Side-chain substitutions in a minibinder against the CLK2 kinase domain

This site on the kinase domain of human dual specificity protein kinase CLK2 poses a mixed chemical problem. Its loops and helices interleave acidic and basic groups with aromatic rings and exposed backbone, so a binder must cover nonpolar surface while satisfying polar groups that lose their water.

Target sequence: YEIVSTLGEGTFGRVVQCVDHRRGGARVALKIIKNVEKYKEAARLEINVLEKINEKDPDNKNLCVQMFDWFDYHGHMCISFELLGLSTFDFLKDNNYLPYPIHQVRHMAFQLCQAVKFLHDNKLTHTDLKPENILFVNSDYELTYNLEKKRDERSVKSTAVRVVDFGSATFDHEHHSTIVSTRHYRAPEVILELGWSQPCDVWSIGCIIFEYYVGFTLFQTHDNREHLAMMERILGPIPSRMIRKTRKQKYFYRGRLDWDENTSAGRYVRENCKPLRRYLTSEAEEHHQLFDLIESMLEYEPAKRLTLGEALQHPFF

Starting 66-residue minibinder: MKLEKDSIEVVYKFTTEEGQIRFIEVLLEDNEESHGLIYELTDIFKKFAKENNLDLKIHQRLYEYK

Folding the sequences together gives this model.
Amino acid sequence: YEIVSTLGEGTFGRVVQCVDHRRGGARVALKIIKNVEKYKEAARLEINVLEKINEKDPDNKNLCVQMFDWFDYHGHMCISFELLGLSTFDFLKDNNYLPYPIHQVRHMAFQLCQAVKFLHDNKLTHTDLKPENILFVNSDYELTYNLEKKRDERSVKSTAVRVVDFGSATFDHEHHSTIVSTRHYRAPEVILELGWSQPCDVWSIGCIIFEYYVGFTLFQTHDNREHLAMMERILGPIPSRMIRKTRKQKYFYRGRLDWDENTSAGRYVRENCKPLRRYLTSEAEEHHQLFDLIESMLEYEPAKRLTLGEALQHPFF
Amino acid sequence: MKLEKDSIEVVYKFTTEEGQIRFIEVLLEDNEESHGLIYELTDIFKKFAKENNLDLKIHQRLYEYK
């Protein structure tokens, strides 16, 4: 491999674009892991999941990022991948947090459901789905001038995406960590420690699709009690069944969420959250179909939550 | 300079009636003092937006140090 440029950096190390001379000079992404045992162990776990994905999807048809190779270079674990564009989060941010148009939301959401359904069909749960982990294959864009708003807006030329980051992916038979997911995309059964599996990914997808549609995070919080209060404001009361089953009784009082509306946090939730349907920007049928899909993905009870097989058959698609 | 610890990025996006966009960005450590400050700043910027006929959107993201 010959390094061309740096694509990103993180606590794990960095990702670079390389020329692979064994593949006729093809461009690849090379993830270079710091020579620290913590990060090397995480890399081995990710490689194990990626090898299983390659085994079950040898033709690379199911929209998960393709790992080409892995090796150790002077104590640094290295993983090569197909070269992709910007994440759907970075593109959104670079476009001034302007939402994706509904036809782009539809195509991106469909592919996300397909990719994660493939994982679910193979007894895997991704556990860390977020816009940062969904990358455009090619993030080239057109500039358009919005005459009404007197500004340039970006429109991605292709909405082809891939799911990445399998470092937290969990097989059904493996140990399930008590807490998974990034806070904003964390399902209620995870917060309440009721046990989780594939449905927690569906909740995360609902949050992602909402974010693509409006351009901002649905659950803008960093605290579990506040997060649960936001859920109640947006989605309605937490089911009594879940309240009775949770060991996290500290959030509840007499079968209801223990939440003081007369605090700064109480005002913040009241003023910055509204019932889900009030986020609609159009009364057109396709927008209502999208919100019906999102509501079904944001069902509190994991056993009642929409499956991805059902989601792919939803009228919105 | 960005923090390499758990941090919160808060973006206050103001849009004028004409469609012009301006940002105020705040990067904070993830702690209780910062959470309190976010509530105070949000109140201030909501009042400012209302008084000046600005649309305010708030974007709040946790960046975990891994």
């Amino acid at each position: 491999y010959e390094i061309v440029s740096t694509l990103g950096e993180g606590t794990f190390g960095r990702v670079v674009q390389c020329v692979d001379h064994r593949r006729g000079g093809a461009r690849v992404a090379l993830k270079i892991i710091k020579n620290v045992e913590k990060y090397k162990e995480a890399a081995r776990l990710e490689i194990n999941v990626l090898e299983k994905i390659n085994e079950k999807d040898p033709d690379n048809k199911n929209l998960c990022v393709q790992m080409f190779d892995w090796f150790d270079y002077h104590g640094h674990m290295c993983i090569s991948f197909e070269l992709l564009g910007l994440s759907t989060f970075d593109f959104l941010k670079d476009n001034n947090y302007l939402p994706y148009p509904i036809h782009q939301v539809r195509h991106m959401a469909f592919q996300l459901c397909q990719a994660v359904k493939f994982l679910h069909d193979n007894k895997l749960t991704h556990t860390d789905l977020k816009p940062e982990n969904i990358l455009f294959v090619n993030s080239d864009y057109e500039l358009t001038y919005n005459l009404e708003k007197k500004r340039d807006e970006r429109s991605v030329k292709s909405t082809a995406v891939r799911v990445v980051d399998f470092g937290s992916a969990t097989f059904d038979h493996e140990h399930h960590s008590t807490i998974v997911s990034t806070r904003h995309y964390r399902a209620p059964e995870v917060i309440l420690e009721l046990g989780w599996s594939q449905p927690c990914d569906v909740w995360s997808i609902g949050c992602i699709i909402f974010e693509y549609y409006v351009g901002f995070t649905l659950f803008q919080t960093h605290d579990n009690r506040e997060h649960l209060a936001m859920m109640e404001r947006i989605l309605g009361p937490i089911p009594s069944r879940m309240i009775r089953k949770t060991r996290k009784q500290k959030y509840f009082y007499r079968g209801r969420l223990d939440w003081d509306e007369n605090t700064s946090a109480g005002r913040y939730v009241r003023e910055n959250c509204k019932p889900l349907r009030r986020y609609l920007t159009s009364e057109a049928e396709e927008h209502h179909q999208l919100f019906d899909l999102i509501e079904s993905m944001l069902e509190y009870e994991p056993a009642k939550r929409l499956t991805l097989g059902e989601a792919l058959q939803h009228p919105f698609f | 300079m960005k923090l390499e610890k758990d941090s919160i990025e808060v973006v206050y996006k103001f849009t004028t009636e004409e469609g012009q966009i301006r940002f105020i960005e705040v990067l904070l450590e993830d702690n209780e003092e910062s959470h309190g400050l976010i509530y105070e700043l949000t109140d201030i910027f909501k009042k400012f937006a209302k008084e000046n006929n600005l649309d305010l959107k708030i974007h709040q993201r946790l960046y975990e140090y891994k």

All structures and binding outcomes here are computed, not measured. Each variant is made from the incumbent, the best design so far. Substituted residues always belong to the binder, and the partners they contact belong to the target.

1. Glycine 19 to arginine is paired with glutamine 60 to alanine. The Gly19 backbone hydrogen-bonds to target Arg151, while Gln60 bonds to target Gln220, His222 and Tyr268. In this model, the pair appears to leave the binder far worse at binding. No reliable pose emerges; crowding at position 19 or lost polar contacts at position 60 could be responsible.

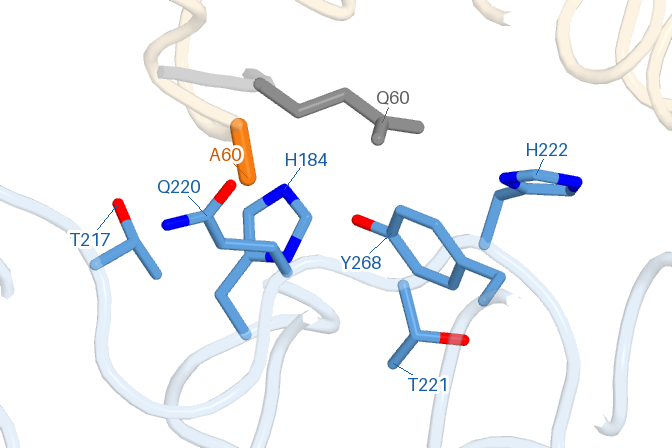
Glutamine 60 (gray) to alanine (orange), with target residues including Gln220, His222 and Tyr268 (blue). Here and below, any dashes link polar atoms that lie close in one sampled model; a bond that most other predictions lack is treated as absent in the text.

2. Lysine 13 to glutamine accompanies glutamine 60 to glutamate. Lys13, on the first strand, bonds to the backbone of target Asn96 and Tyr97; Gln60, on the third, lies against Gln220 and His222. Benchmarked against the incumbent, the variant ranks higher for predicted binding and replaces it. Gln13 keeps the Asn96 bond, and Glu60 keeps those to Gln220 and His222. Binder Asp30 gains a salt bridge to target Arg183, and binder Ile38 and Tyr39 settle against target His222, suggesting a better overall fit.

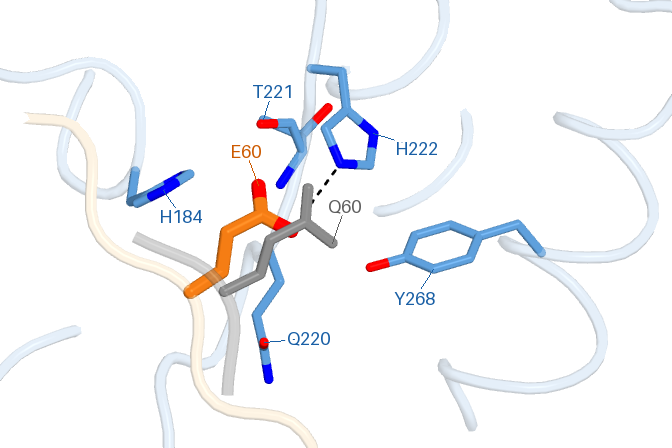
Glutamine 60 to glutamate, beside target Gln220, His222 and Tyr268.

3. Isoleucine 21 to methionine comes with aspartate 43 to glutamate. Ile21 rests on target Asn96 and Arg151; Asp43, on the helix, pairs with Arg267 but lies near the like-charged Glu271. The substitutions increase predicted affinity and are carried forward. Met21 touches Asn96, while Glu43 keeps the salt bridge without approaching Glu271, and binder Glu60 gains a bond to target Tyr268. Reduced repulsion may contribute, but neither substitution is isolated.

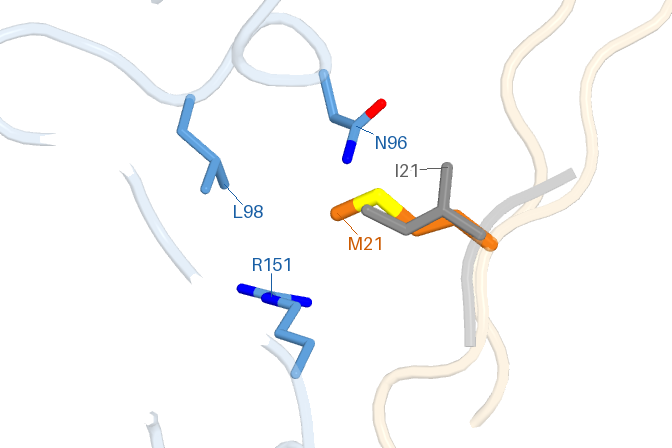
Isoleucine 21 to methionine, beside target Asn96, Leu98 and Arg151.

4. Tyrosine 39 to histidine is combined with histidine 59 to tyrosine. Binder Tyr39 bonds to target His222 and Glu226 and lies against Ser264, Ala265 and Tyr268; His59 meets Tyr97, Phe216 and the Gly215 backbone. In this model, binding appears far worse. The binder cannot be placed confidently. Histidine may be too short to replace the tyrosine's contacts, or tyrosine too bulky at position 59.

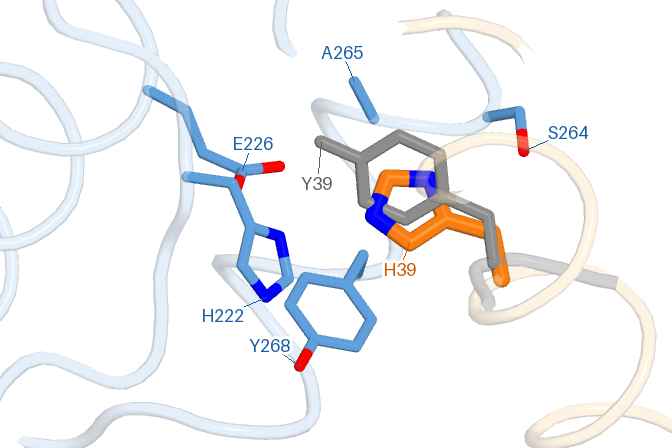
Tyrosine 39 to histidine, beside target His222, Glu226 and Tyr268.

5. The substitutions are isoleucine 38 to alanine, lysine 46 to tyrosine and glutamate 60 to leucine. Ile38 touches target His222, Lys46 bonds to Glu271 and Asn272, and the Glu60 side chain bonds to His222 and Tyr268. Against the incumbent, the variant ranks lower for predicted binding. Tyr46 retains the Asn272 bond, but Ala38 loses contact and Leu60 cannot form side-chain hydrogen bonds. Disruption around target His222 is a plausible cause, although other binder residues gain contacts there.

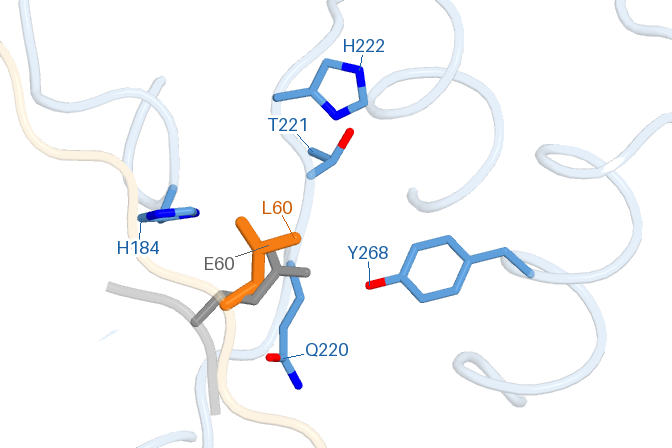
Glutamate 60 to leucine, beside target Gln220, Thr221 and His222.

6. Glutamine 13 to lysine and methionine 21 to serine join tyrosine 39 to histidine. Gln13 and Met21 contact target Asn96, while binder Tyr39 bridges His222 and Glu226. Together the changes sharply decrease predicted affinity. No dependable pose is found. His39 is shared with variant 4, which casts suspicion on losing the tyrosine without proving the case.

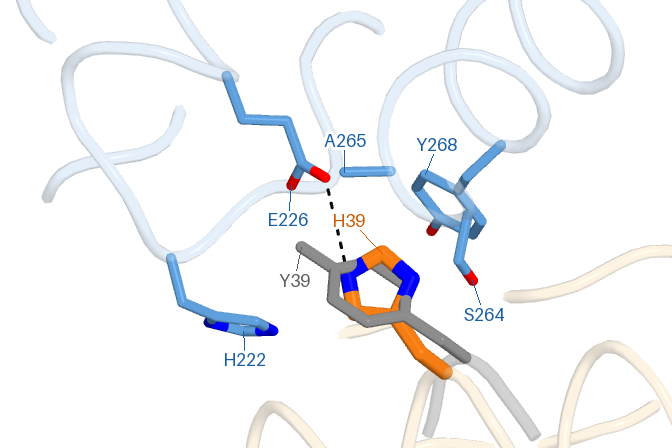
Tyrosine 39 to histidine, among target His222, Glu226, Ser264, Ala265 and Tyr268.

7. This variant changes glycine 19 to glutamine, methionine 21 to tyrosine and arginine 61 to isoleucine. Gly19 and Met21 meet target Arg151 and Asn96, respectively; Arg61 forms salt bridges with Glu132 and Glu211, bonds to Tyr185 and rests on Phe89. Modelled binding appears far worse, and the pose is uncertain. Removing a cation from between two carboxylates is probably costly, though Gly19 is also replaced, as in variant 1.

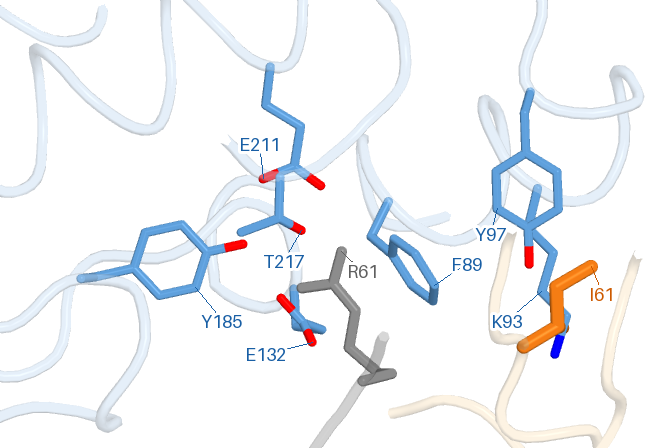
Arginine 61 to isoleucine, overlaid on the earlier design's pose, with target Phe89, Glu132, Tyr185 and Glu211.

8. Threonine 15 to isoleucine, lysine 46 to glutamine and isoleucine 58 to leucine are made together. Thr15 has no stable partner, Lys46 bonds to target Glu271 and Asn272, and the Ile58 backbone bonds to Gln220. The variant ranks above the incumbent for predicted binding and succeeds it. Ile15 remains unengaged, Gln46 keeps the Asn272 bond, and Leu58 additionally reaches Tyr268. Binder Met21 also meets target Leu98, so added nonpolar contact may explain the gain.

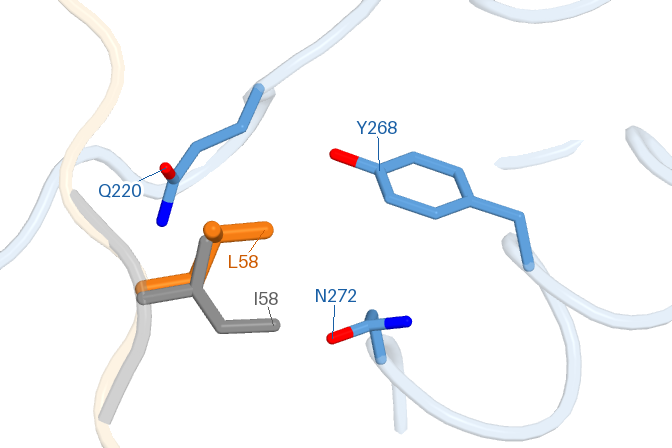
Isoleucine 58 to leucine, beside target Gln220, Tyr268 and Asn272.

9. Phenylalanine 45 to alanine accompanies leucine 58 to isoleucine. Phe45 makes no persistent target contact, whereas Leu58 lies against Tyr268. Predicted affinity is essentially unaltered, and the incumbent stays. Ile58 loses the Tyr268 contact while binder Lys57 gains one with target Phe216. Either these offset each other or the leucine contributes little alone.

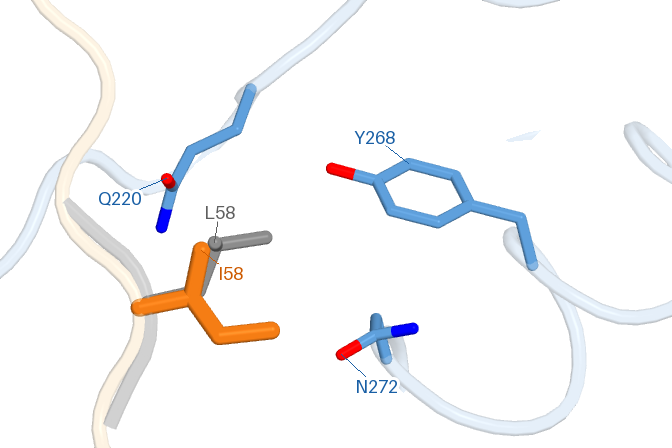
Leucine 58 to isoleucine, beside target Gln220, Tyr268 and Asn272.

10. Glycine 36 to glutamate and glutamate 43 to aspartate both alter the helix. Gly36 has no regular partner, and Glu43 pairs with target Arg267. In this model, binding appears no better or worse, and neither change is kept. Glu36 grazes Ser264; Asp43 holds the salt bridge but again approaches Glu271. That repulsion therefore seems minor, weakening it as an explanation for variant 3.

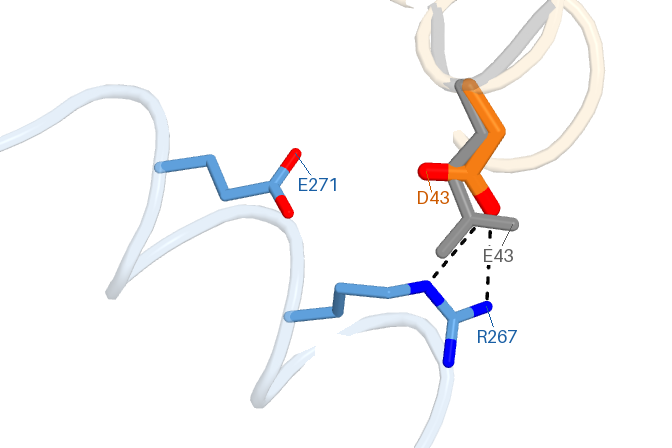
Glutamate 43 to aspartate, beside target Arg267 and Glu271.

11. Aspartate 30 to serine and tyrosine 65 to leucine both fall in loops. Asp30 pairs with target Arg183, and Tyr65 rests on Thr11. Compared with the incumbent, the variant ranks lower for predicted binding. Ser30 loses the salt bridge and Leu65 only brushes Thr11. Either loss could matter, as could reduced packing around target His222.

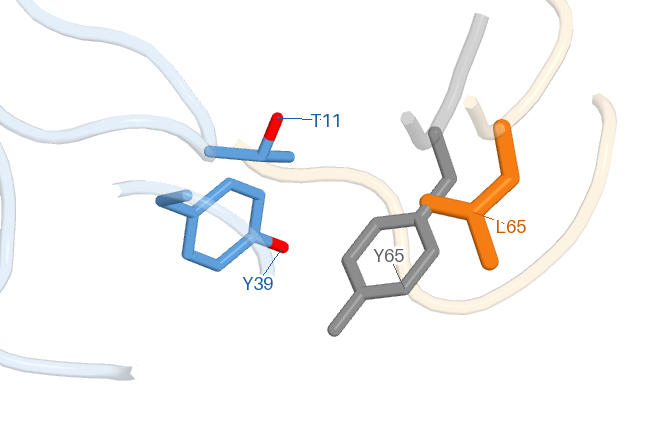
Tyrosine 65 to leucine, beside the target's Thr11 and Tyr39.

12. Glutamate 43 to proline is paired with glutamate 60 to lysine. Glu43 forms a salt bridge with target Arg267, and Glu60 bonds to Gln220, His222 and Tyr268. The changes leave predicted affinity about the same and are not retained. Pro43 lies against Arg267, Lys60 still bonds to Gln220 and His222, and binder Asp30 loses its salt bridge. Hydrogen bonding at position 60 may thus matter more than charge, although new contacts from binder His35 and Leu62 could be compensating.

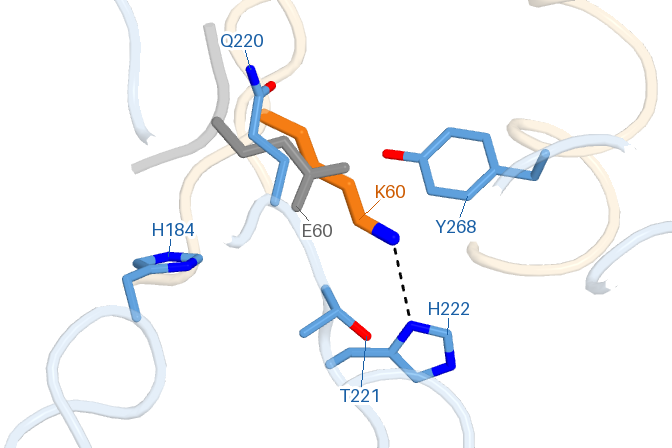
Glutamate 60 to lysine, beside target Gln220, His222 and Tyr268.

13. Lysine 50 to threonine comes with glutamate 60 to aspartate. Lys50 pairs with target Glu271, while Glu60 spans His222 and Tyr268. In this model, the pair appears to weaken binding. Thr50 loses the salt bridge, and Asp60 bonds to His222 but no longer to Tyr268. Since Lys60 also lacks the Tyr268 bond, the lost salt bridge or the shorter side chain's fit seems a likelier cause.

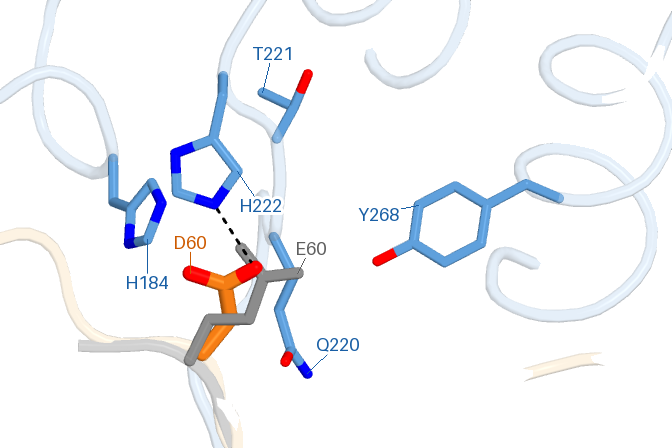
Glutamate 60 to aspartate, beside target His184, Gln220, His222 and Tyr268.

14. The substitutions are glutamine 13 to lysine, leucine 58 to isoleucine and tyrosine 65 to alanine. The outgoing residues contact target Asn96, Tyr268 and Thr11, respectively. The variant ranks below the incumbent for predicted binding. Lys13 keeps the Asn96 bond, Ile58 leaves Tyr268, and Ala65 scarcely reaches Thr11. With Ile58 tolerated in variant 9 and Tyr65 also lost in variant 11, the missing ring is a reasonable suspect, though Lys13 may contribute.

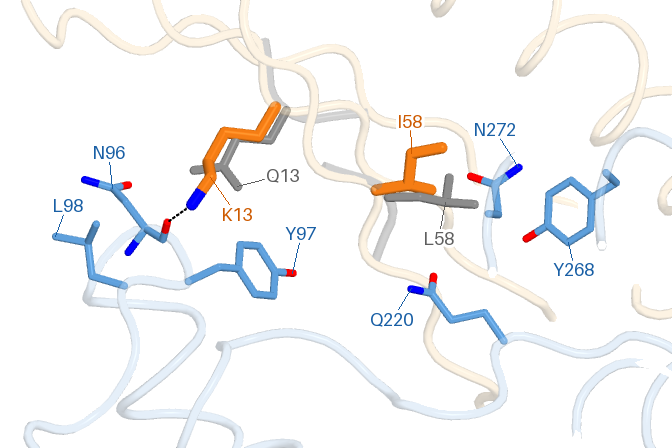
Leucine 58 to isoleucine and glutamine 13 to lysine, with target Asn96, Tyr97, Gln220 and Tyr268.

15. Lysine 2 to valine and valine 11 to threonine join glutamate 43 to aspartate. Lys2 has no lasting partner, Val11 skims target Tyr97, and Glu43 pairs with Arg267. Predicted affinity is about the same, so the incumbent stands. Val2 and binder Thr11 make only glancing contact with target Glu9 and Tyr97, and Asp43 preserves the salt bridge, consistent with a largely undisturbed interface.

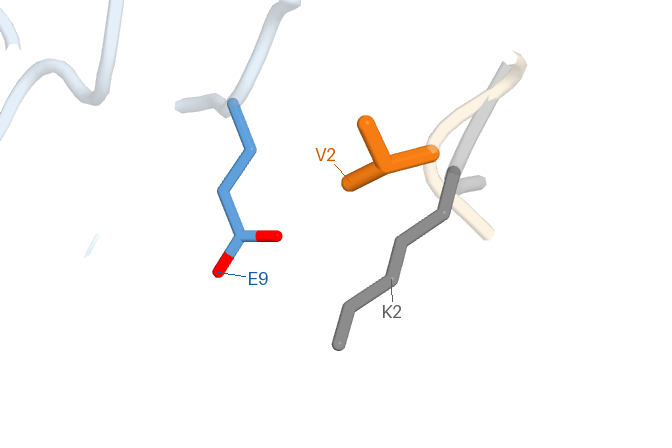
Lysine 2 to valine, beside target Glu9.

The best design overall is variant 8, which ranks far above the start for predicted binding and has a confidently modelled interface. It carries Gln13, Ile15, Met21, Glu43, Gln46, Leu58 and Glu60.

Final sequence: MKLEKDSIEVVYQFITEEGQMRFIEVLLEDNEESHGLIYELTEIFQKFAKENNLDLKLHERLYEYK

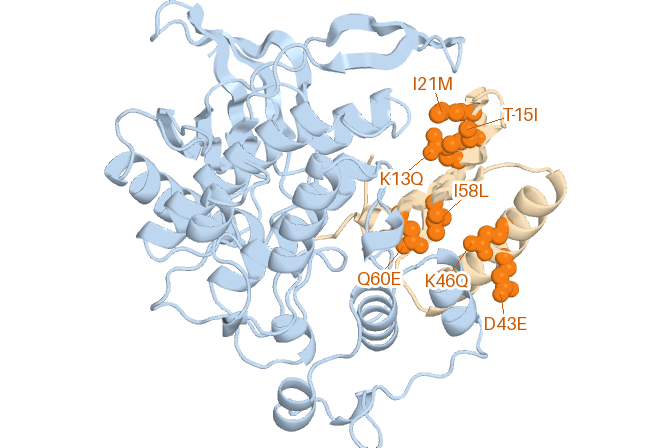
The final complex, with the target pale blue, the binder pale orange and side chains that differ from the start as orange spheres.

The predictions favor a binder whose third strand and helix jointly surround target His222 and Tyr268, with the backbone at binder positions 58 and 60 bonded to target Gln220. Position 60 suits a long polar side chain, position 39 a tyrosine reaching target His222 and Glu226, and position 61 an arginine between target Glu132 and Glu211. The favored designs also keep Ile38, His59 and Lys50, with Gly19 and Tyr65 at the flanks and Gln13 and Met21 against target Asn96. Binder position 43 is permissive, and position 58 accepts either leucine or isoleucine.

The predictions argue against histidine at binder position 39, larger residues at 19, short or nonpolar residues at 60, and removing the charge at 61 or the ring at 65. Because every variant combines substitutions, each of these preferences remains an inference.